# Nanobody contacts on a YolD-like protein

A helical glutamate stands out on this YolD-like protein from Bacillaceae: the starting nanobody meets it with both salt bridges and hydrophobic packing. No experiment lies behind what follows, since the structures and binding outcomes are all computed.

Target sequence: MVNDRGSIKWTSLMLPEHVELLRGIHESNKKVTKPILDEQEIEHINQQLIHADEQGSTIEVSVYEDGIIQKYSGSVQINKMEKTIKLNRHTFSFENILSVE

Starting nanobody: QVQLVESGGGLVQAGGSLRLSCAASRRLSSFFVVAWFRQAPGKEREFVAKIFWGFGSTTYGDSVKGRFTISRDKGKNTVYLQMDSLKPEDTAVYYCAARDLLDLLFYNDEYAYWGQGTQVTVSS

Structure prediction before any mutation:
Amino acid sequence: MVNDRGSIKWTSLMLPEHVELLRGIHESNKKVTKPILDEQEIEHINQQLIHADEQGSTIEVSVYEDGIIQKYSGSVQINKMEKTIKLNRHTFSFENILSVE
Amino acid sequence: QVQLVESGGGLVQAGGSLRLSCAASRRLSSFFVVAWFRQAPGKEREFVAKIFWGFGSTTYGDSVKGRFTISRDKGKNTVYLQMDSLKPEDTAVYYCAARDLLDLLFYNDEYAYWGQGTQVTVSS
């Protein structure tokens, strides 16, 4: 039931706070405050990143950078020492990843 | 590194209440999980409760659900365990522990930081 944490299904996929956040972007010059994830979301992201790194899988991540949320796709390499991931030519800090898939 | 110091342990009669505190030596990031564990003599260490520092969501062990409440005060860098309706079976050394979810070296639920423990004794 994956799919779906950027698109997941319990109420499923469109949490009210996500709707409010996206509207805020539209109305406030595209900048938003960084969303706060709960423990389960972070653990899921970590497991998905580890699995993708081990399998060489292509994934899609939503990333917060400079007030903007954007999506990137690619094969992931984890750098545990720097607490970053590399997707193709992009490098992101773990703390800025909002969802996988 | 994070140092954790527990306080609030002591002797209490069955049916009574006690509040434990766990003070962290520095500001915790929103990616920390802080938990209480307990260990009675001759028994394995048992999960009691945890709180996610960022969102504040909580999880409880089955043996304490409904009786214990974990909470946090971000301004004081402190986690609390309110223990109500105490039973002699709650007698144990209670440990505060923490882990950083961004540290993938510990993603298998190992806690990296541990306090020294505080004794809770519940008399019948």
């Amino acid at each position: 039931m994956v799919n779906d944490r950027g698109s997941i299904k319990w109420t499923s996929l469109m949490l009210p706070e996500h709707v409010e956040l996206l509207r805020g972007i539209h109305e406030s010059n595209k900048k938003v405050t960084k969303p706060i994830l709960d423990e389960q979301e972070i653990e899921h992201i970590n497991q998905q990143l580890i699995h993708a790194d081990e399998q060489g899988s292509t994934i899609e991540v939503s990333v917060y950078e400079d007030g903007i949320i954007q999506k990137y796709s690619g094969s992931v390499q984890i750098n545990k020492m720097e607490k970053t991931i590399k997707l193709n030519r992009h490098t992101f800090s773990f703390e800025n990843i909002l969802s996988v898939e | 590194q994070v140092q954790l110091v527990e306080s609030g342990g002591g002797l209490v009669q069955a049916g009574g209440s006690l509040r434990l505190s766990c003070a962290a030596s520095r500001r915790l990031s929103s990616f920390f999980v802080v938990a209480w564990f307990r260990q009675a003599p001759g028994k394995e260490r048992e999960f009691v409760a945890k709180i996610f520092w960022g969102f504040g969501s909580t999880t409880y062990g089955d043996s304490v659900k409904g009786r214990f409440t974990i909470s946090r005060d971000k301004g004081k860098n402190t986690v609390y365990l309110q223990m109500d309706s105490l039973k002699p079976e709650d007698t144990a050394v209670y440990y505060c522990a923490a882990r950083d979810l961004l540290d993938l070296l510990f993603y298998n639920d190992e806690y990296a930081y541990w306090g020294q423990g505080t004794q809770v004794t519940v008399s019948s």

Numbering runs sequentially along each chain and follows no antibody scheme. The glutamate is target Glu39, paired with nanobody Lys50 and Arg99. Each round makes substitutions in the parent, the best nanobody so far, and is judged against it.

## The CDR3 loop and the patch around target Phe94

The first round puts proline in place of Leu102, which packs against target Phe94 and Glu95. This is predicted to destabilize the complex severely. No reliable pose emerges, perhaps because proline constrains the CDR3 backbone.

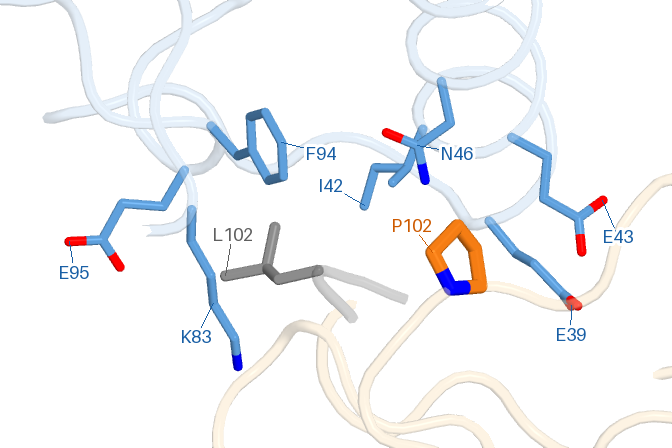
Proline (orange) in place of Leu102 (gray), overlaid on the parent's pose near target Phe94 and Glu95 (blue). Here and below, any dashes link polar atoms that lie close in one sampled model; the text follows the consensus of the predictions, so the two can differ.

Next come tyrosine in place of Val33, valine in place of Phe55 and arginine in place of Leu102. The old residues touch target Glu39, Asp38 and the Phe94 patch, respectively. The combination is computed to be unfavorable, and its uncertain pose leaves the cause open.

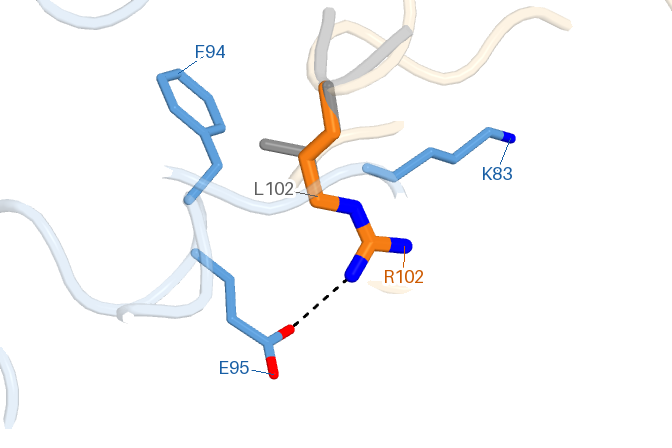
Arginine in place of Leu102, near target Lys83, Phe94 and Glu95.

Round three has asparagine in place of Lys50, histidine in place of Phe52 and methionine in place of Leu104. Lys50 pairs with target Glu39, Phe52 covers Asp38, Glu39 and Ile42, and Leu104 touches Asn46, Ile78 and Phe94. Strong destabilization is predicted, with no dependable pose. Losing the lysine's charge may contribute.

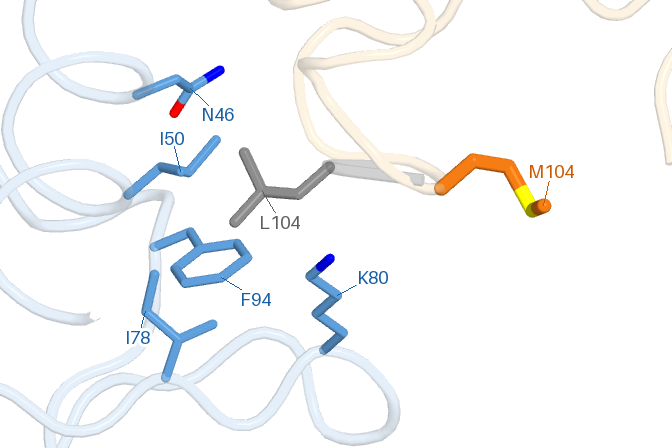
Methionine in place of Leu104, overlaid on the parent's pose near target Asn46, Ile78 and Phe94.

Phenylalanine in place of Leu104 follows, with arginine in place of Val33 and valine in place of Phe31, which rests on target Ile42 and Glu95. The computed effect is unfavorable. The nanobody cannot be placed confidently, so the cause is unresolved.

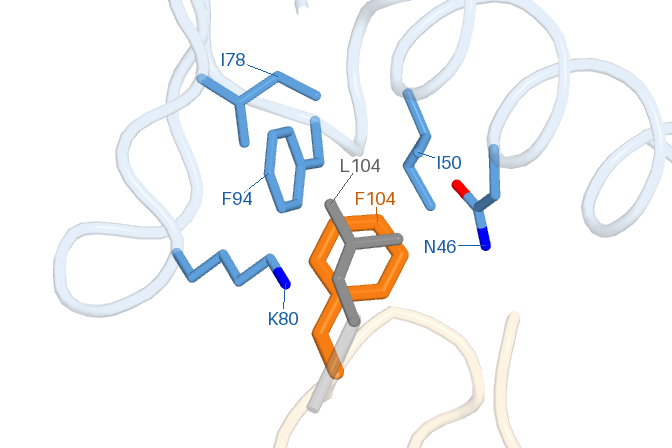
Phenylalanine in place of Leu104, near target Ile50, Ile78 and Phe94.

Round five tests only tyrosine in place of Leu102, on the Phe94 patch. It is predicted to stabilize the complex greatly and becomes the parent. The ring keeps target Phe94 and Glu95 and reaches Ile42, plausibly covering more nonpolar surface. The pose shifts, separating nanobody Phe31 from target Ile42 and nanobody Arg99 from target Glu39.

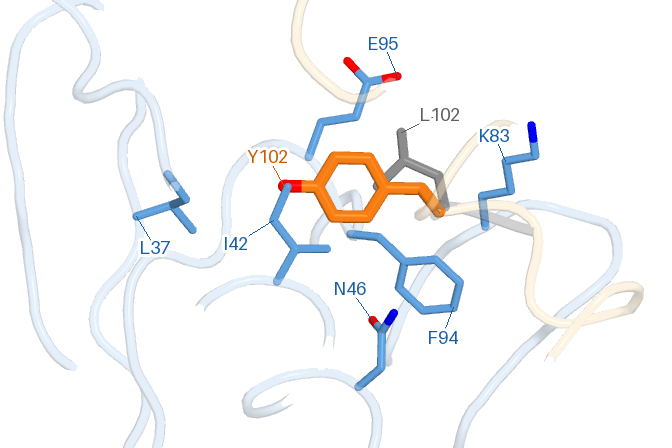
Tyrosine in place of Leu102, near target Ile42, Phe94 and Glu95.

Valine in place of that Tyr102 then accompanies isoleucine in place of Phe31 and tyrosine in place of Val33, residues touching target Glu95 and Glu39, respectively. The set is computed to be very unfavorable and gives no trustworthy pose. Removing two rings from the same patch may be responsible.

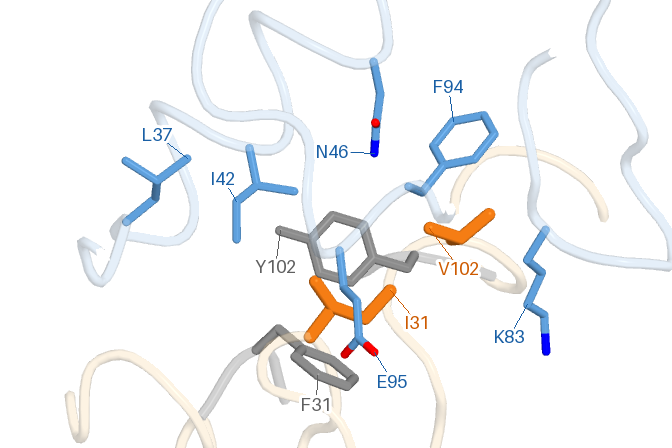
Valine in place of Tyr102 and isoleucine in place of Phe31, near target Ile42, Phe94 and Glu95.

## CDR2 and the acidic stretch around target Asp38

Round seven puts histidine in place of both Lys50 and Arg99, the partners of target Glu39 and Glu43, and isoleucine in place of Phe52, over Asp38, Glu39 and Ile42. The prediction is marked destabilization, without a settled pose. Histidine, being short and mostly neutral, probably cannot sustain either salt bridge.

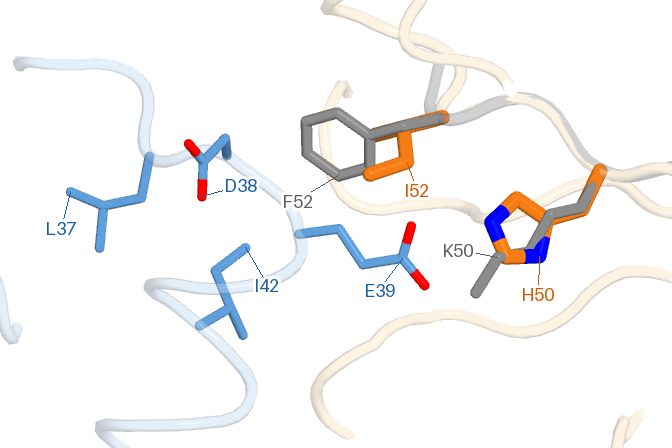
Isoleucine in place of Phe52 and histidine in place of Lys50, overlaid on the parent's pose near target Asp38, Glu39 and Ile42.

The eighth round has arginine in place of both Phe55 and Leu105, and threonine in place of Asp109. Phe55 lies along target Ile36, Leu37 and Asp38, Leu105 touches Lys80, and Asp109 sits near the like-charged Glu43. Together they are computed to be favorable and are carried forward. Arg55 forms a salt bridge with target Glu17, hydrogen-bonds to the Ile36 backbone and packs on Leu15, Ile36 and Asp38. Arg105 touches target Lys80 and Met81, while Thr109 makes no steady contact. Nanobody Ser57 gains a hydrogen bond to target Asp38, and Arg99 regains Glu39. Better charge matching is a likely explanation, though no substitution is isolated.

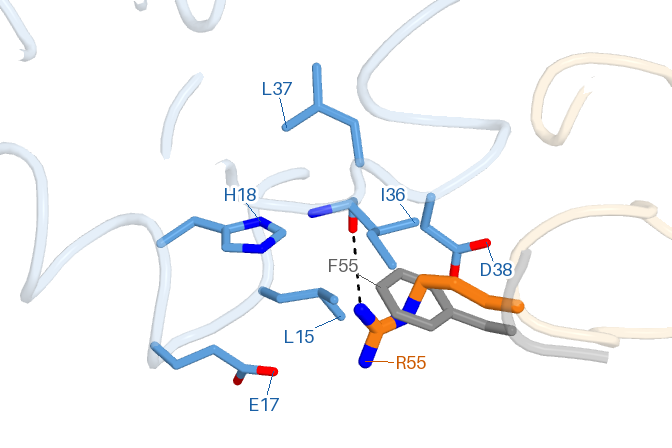
Arginine in place of Phe55, near target Leu15, Glu17, Ile36 and Asp38.

Serine in place of Arg55 and of Tyr102, with arginine in place of Phe52, next alters the contacts with target Glu17, Phe94 and Ile42. This is predicted to destabilize the complex substantially. In a shifted pose, Ser55 loses contact, Ser102 only grazes the target, and Arg52 trades packing for a hydrogen bond to the target's Leu37 backbone. The serines are probably too short to replace what is lost.

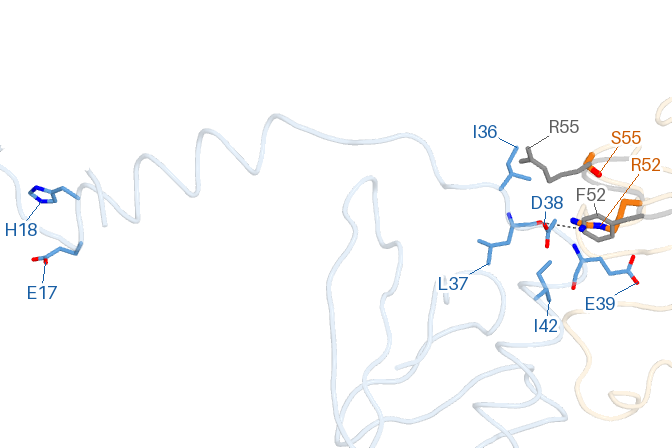
Arginine in place of Phe52 and serine in place of Arg55, near target Glu17, Leu37 and Asp38.

Round ten brings arginine in place of Ser57, leucine in place of Tyr102 and methionine in place of Tyr107. The outgoing residues contact target Asp38, the Phe94 patch and Ile50, respectively. Stabilization is predicted, making this the new parent. Arg57 forms a salt bridge with target Asp38, Met107 packs on Asn46, and Leu102 keeps Phe94 and Glu95 while nanobody Phe31 regains Ile42. The added charge pair may drive the gain, and leucine is not shown to beat tyrosine.

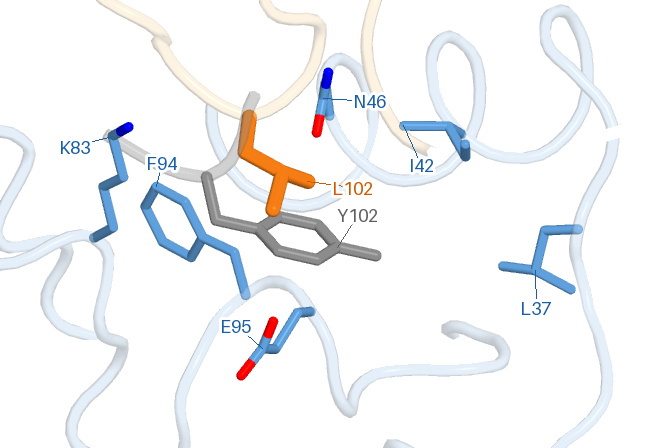
Leucine in place of Tyr102, near target Ile42, Phe94 and Glu95.

## The surface around target Ile42 and its margins

Round eleven tries leucine in place of Phe31, isoleucine in place of Leu102 and valine in place of Thr109. The first two share target Glu95, Phe31 also covers Ile42, and Thr109 now touches Asp4. Computed binding is much less favorable. Ile102 keeps the leucine's contacts and adds target Lys83, but Leu31 loses Ile42 and Val109 loses Asp4, suggesting that hydrophobicity alone cannot preserve the fit.

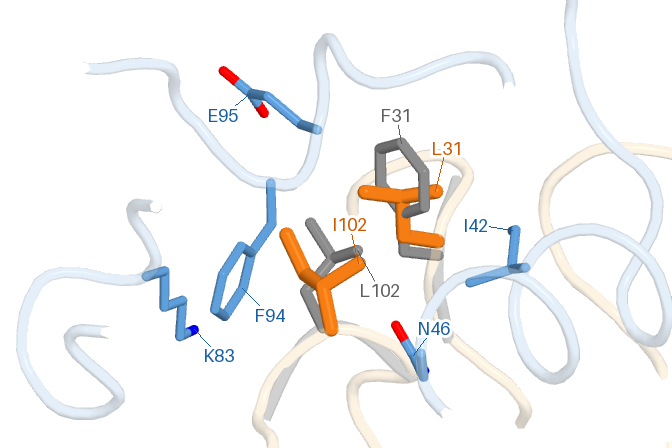
Isoleucine in place of Leu102 and leucine in place of Phe31, near target Ile42, Phe94 and Glu95.

Then come glycine in place of Phe52, serine in place of Arg55 and arginine in place of Leu102, at the contacts with target Ile42, Glu17 and Phe94. A large destabilization is predicted. Gly52 has no steady contact, and Ser55 keeps only target Asp38. Arg102 pairs with target Glu95 but leaves Phe94 and approaches the positive Lys83, apparently a poor exchange.

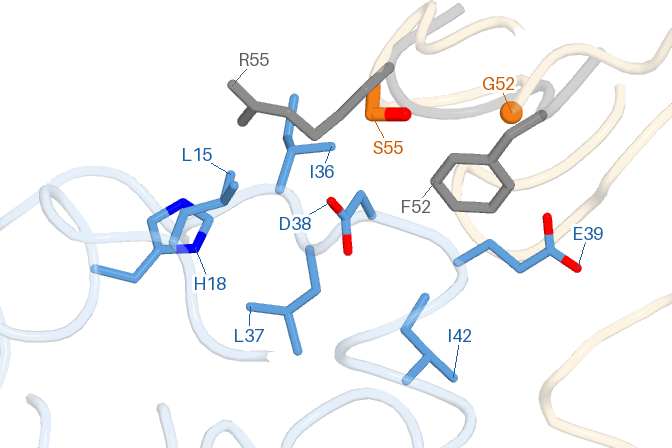
Serine in place of Arg55 and glycine in place of Phe52, near target Ile36, Asp38 and Ile42.

Methionine in place of Phe52, over target Asp38, Glu39 and Ile42, is next combined with serine in place of Asp100, the partner of target Lys83, and leucine in place of Thr109, beside Asp4. The result is computed to be unfavorable. Leu109 keeps its contact, but Met52 retains only target Glu39 and the Lys83 salt bridge disappears. Either loss could matter.

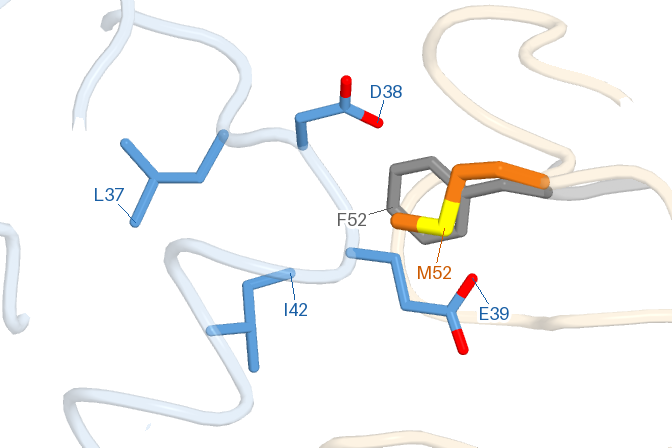
Methionine in place of Phe52, near target Asp38, Glu39 and Ile42.

Round fourteen uses tyrosine in place of Arg55, asparagine in place of Leu101 and isoleucine in place of Glu110. Arg55 pairs with target Glu17, Leu101 packs on Glu39, Ile42 and Glu43, and Glu110 has no steady partner. These are predicted to destabilize the complex sharply, leaving the pose undetermined. Lost charge and lost nonpolar packing are both plausible causes.

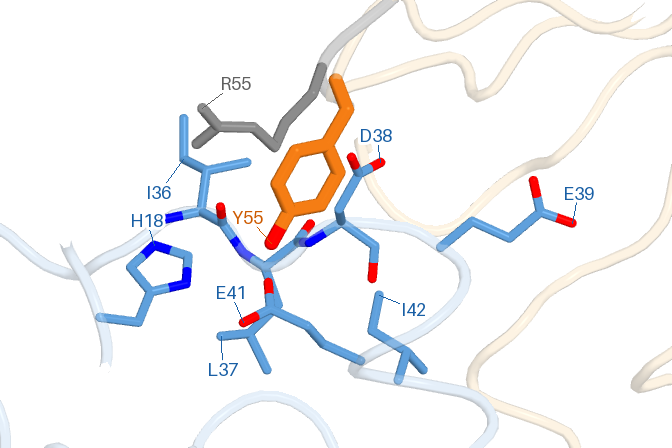
Tyrosine in place of Arg55, overlaid on the parent's pose near target Ile36, Leu37 and Asp38.

The following round puts histidine in place of Phe31, glutamine in place of Arg105 and asparagine in place of Tyr111. Phe31 spans target Ile42 and Glu95, Arg105 touches Lys80 and Met81, and Tyr111 hydrogen-bonds to Asp4. The change is computed to be highly unfavorable. The pose moves, His31 keeps only target Ile42, Gln105 merely brushes Lys80 and Asn111 loses contact, so the cost may be shared.

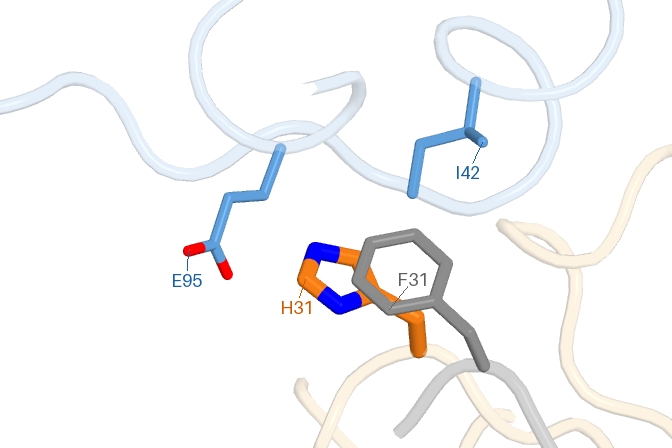
Histidine in place of Phe31, near target Ile42 and Glu95.

Glycine in place of Val33, which touches target Glu39, is tested alone. Predicted stability is essentially unchanged, and the parent stays. That contact vanishes, as does the one between nanobody Met107 and target Asn46, suggesting that neither contributes much.

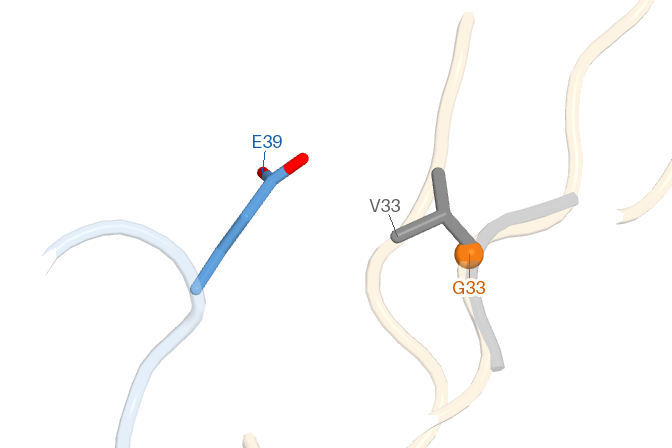
Glycine in place of Val33, near target Glu39.

Isoleucine in place of Phe31, between target Ile42 and Glu95, is also tested alone. It is predicted to destabilize the complex greatly. Ile31 keeps target Ile42 but loses Glu95. Like leucine and histidine, it reaches only one of the two, so the phenyl ring's breadth probably matters.

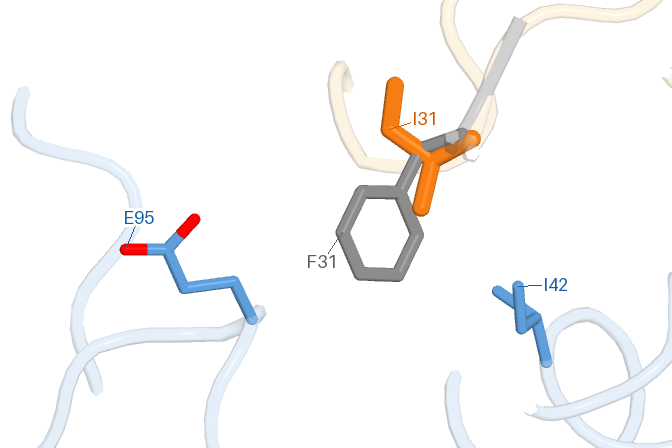
Isoleucine in place of Phe31, near target Ile42 and Glu95.

## The whole interface

The best design comes from round ten and is computed to be far more favorable than the start, with a confidently modelled interface. It differs by Arg55, Arg57, Arg105, Met107 and Thr109, and its framework also contacts the target's N-terminal tail.

Final nanobody: QVQLVESGGGLVQAGGSLRLSCAASRRLSSFFVVAWFRQAPGKEREFVAKIFWGRGRTTYGDSVKGRFTISRDKGKNTVYLQMDSLKPEDTAVYYCAARDLLDLRFMNTEYAYWGQGTQVTVSS

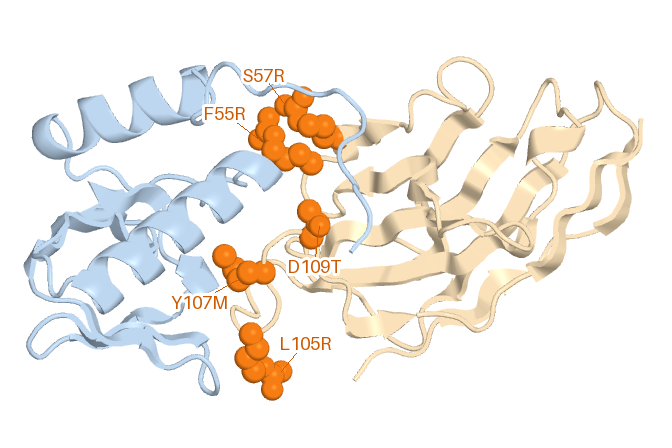
The final complex, with the target pale blue, the nanobody pale orange and side chains that differ from the start as orange spheres.

The predictions favor a binder that covers the nonpolar surface at target Ile42 and Phe94 and answers the surrounding charges. The clearest single-substitution evidence supports phenylalanine at nanobody position 31 and tyrosine at 102, although leucine serves there in the best design. Val33 appears dispensable.

Grouped substitutions, less decisively, favor keeping nanobody Phe52, Leu101 and Leu104 for packing. They also support long positive side chains at 50, 55, 57 and 99, facing target Glu39, Glu17, Asp38 and Glu43, respectively, and nanobody Asp100 opposite target Lys83. The models argue against proline at 102, shrinking the aromatics at 31 and 52, and, more tentatively, placing an acid beside target Glu43 or a positive charge beside target Lys83.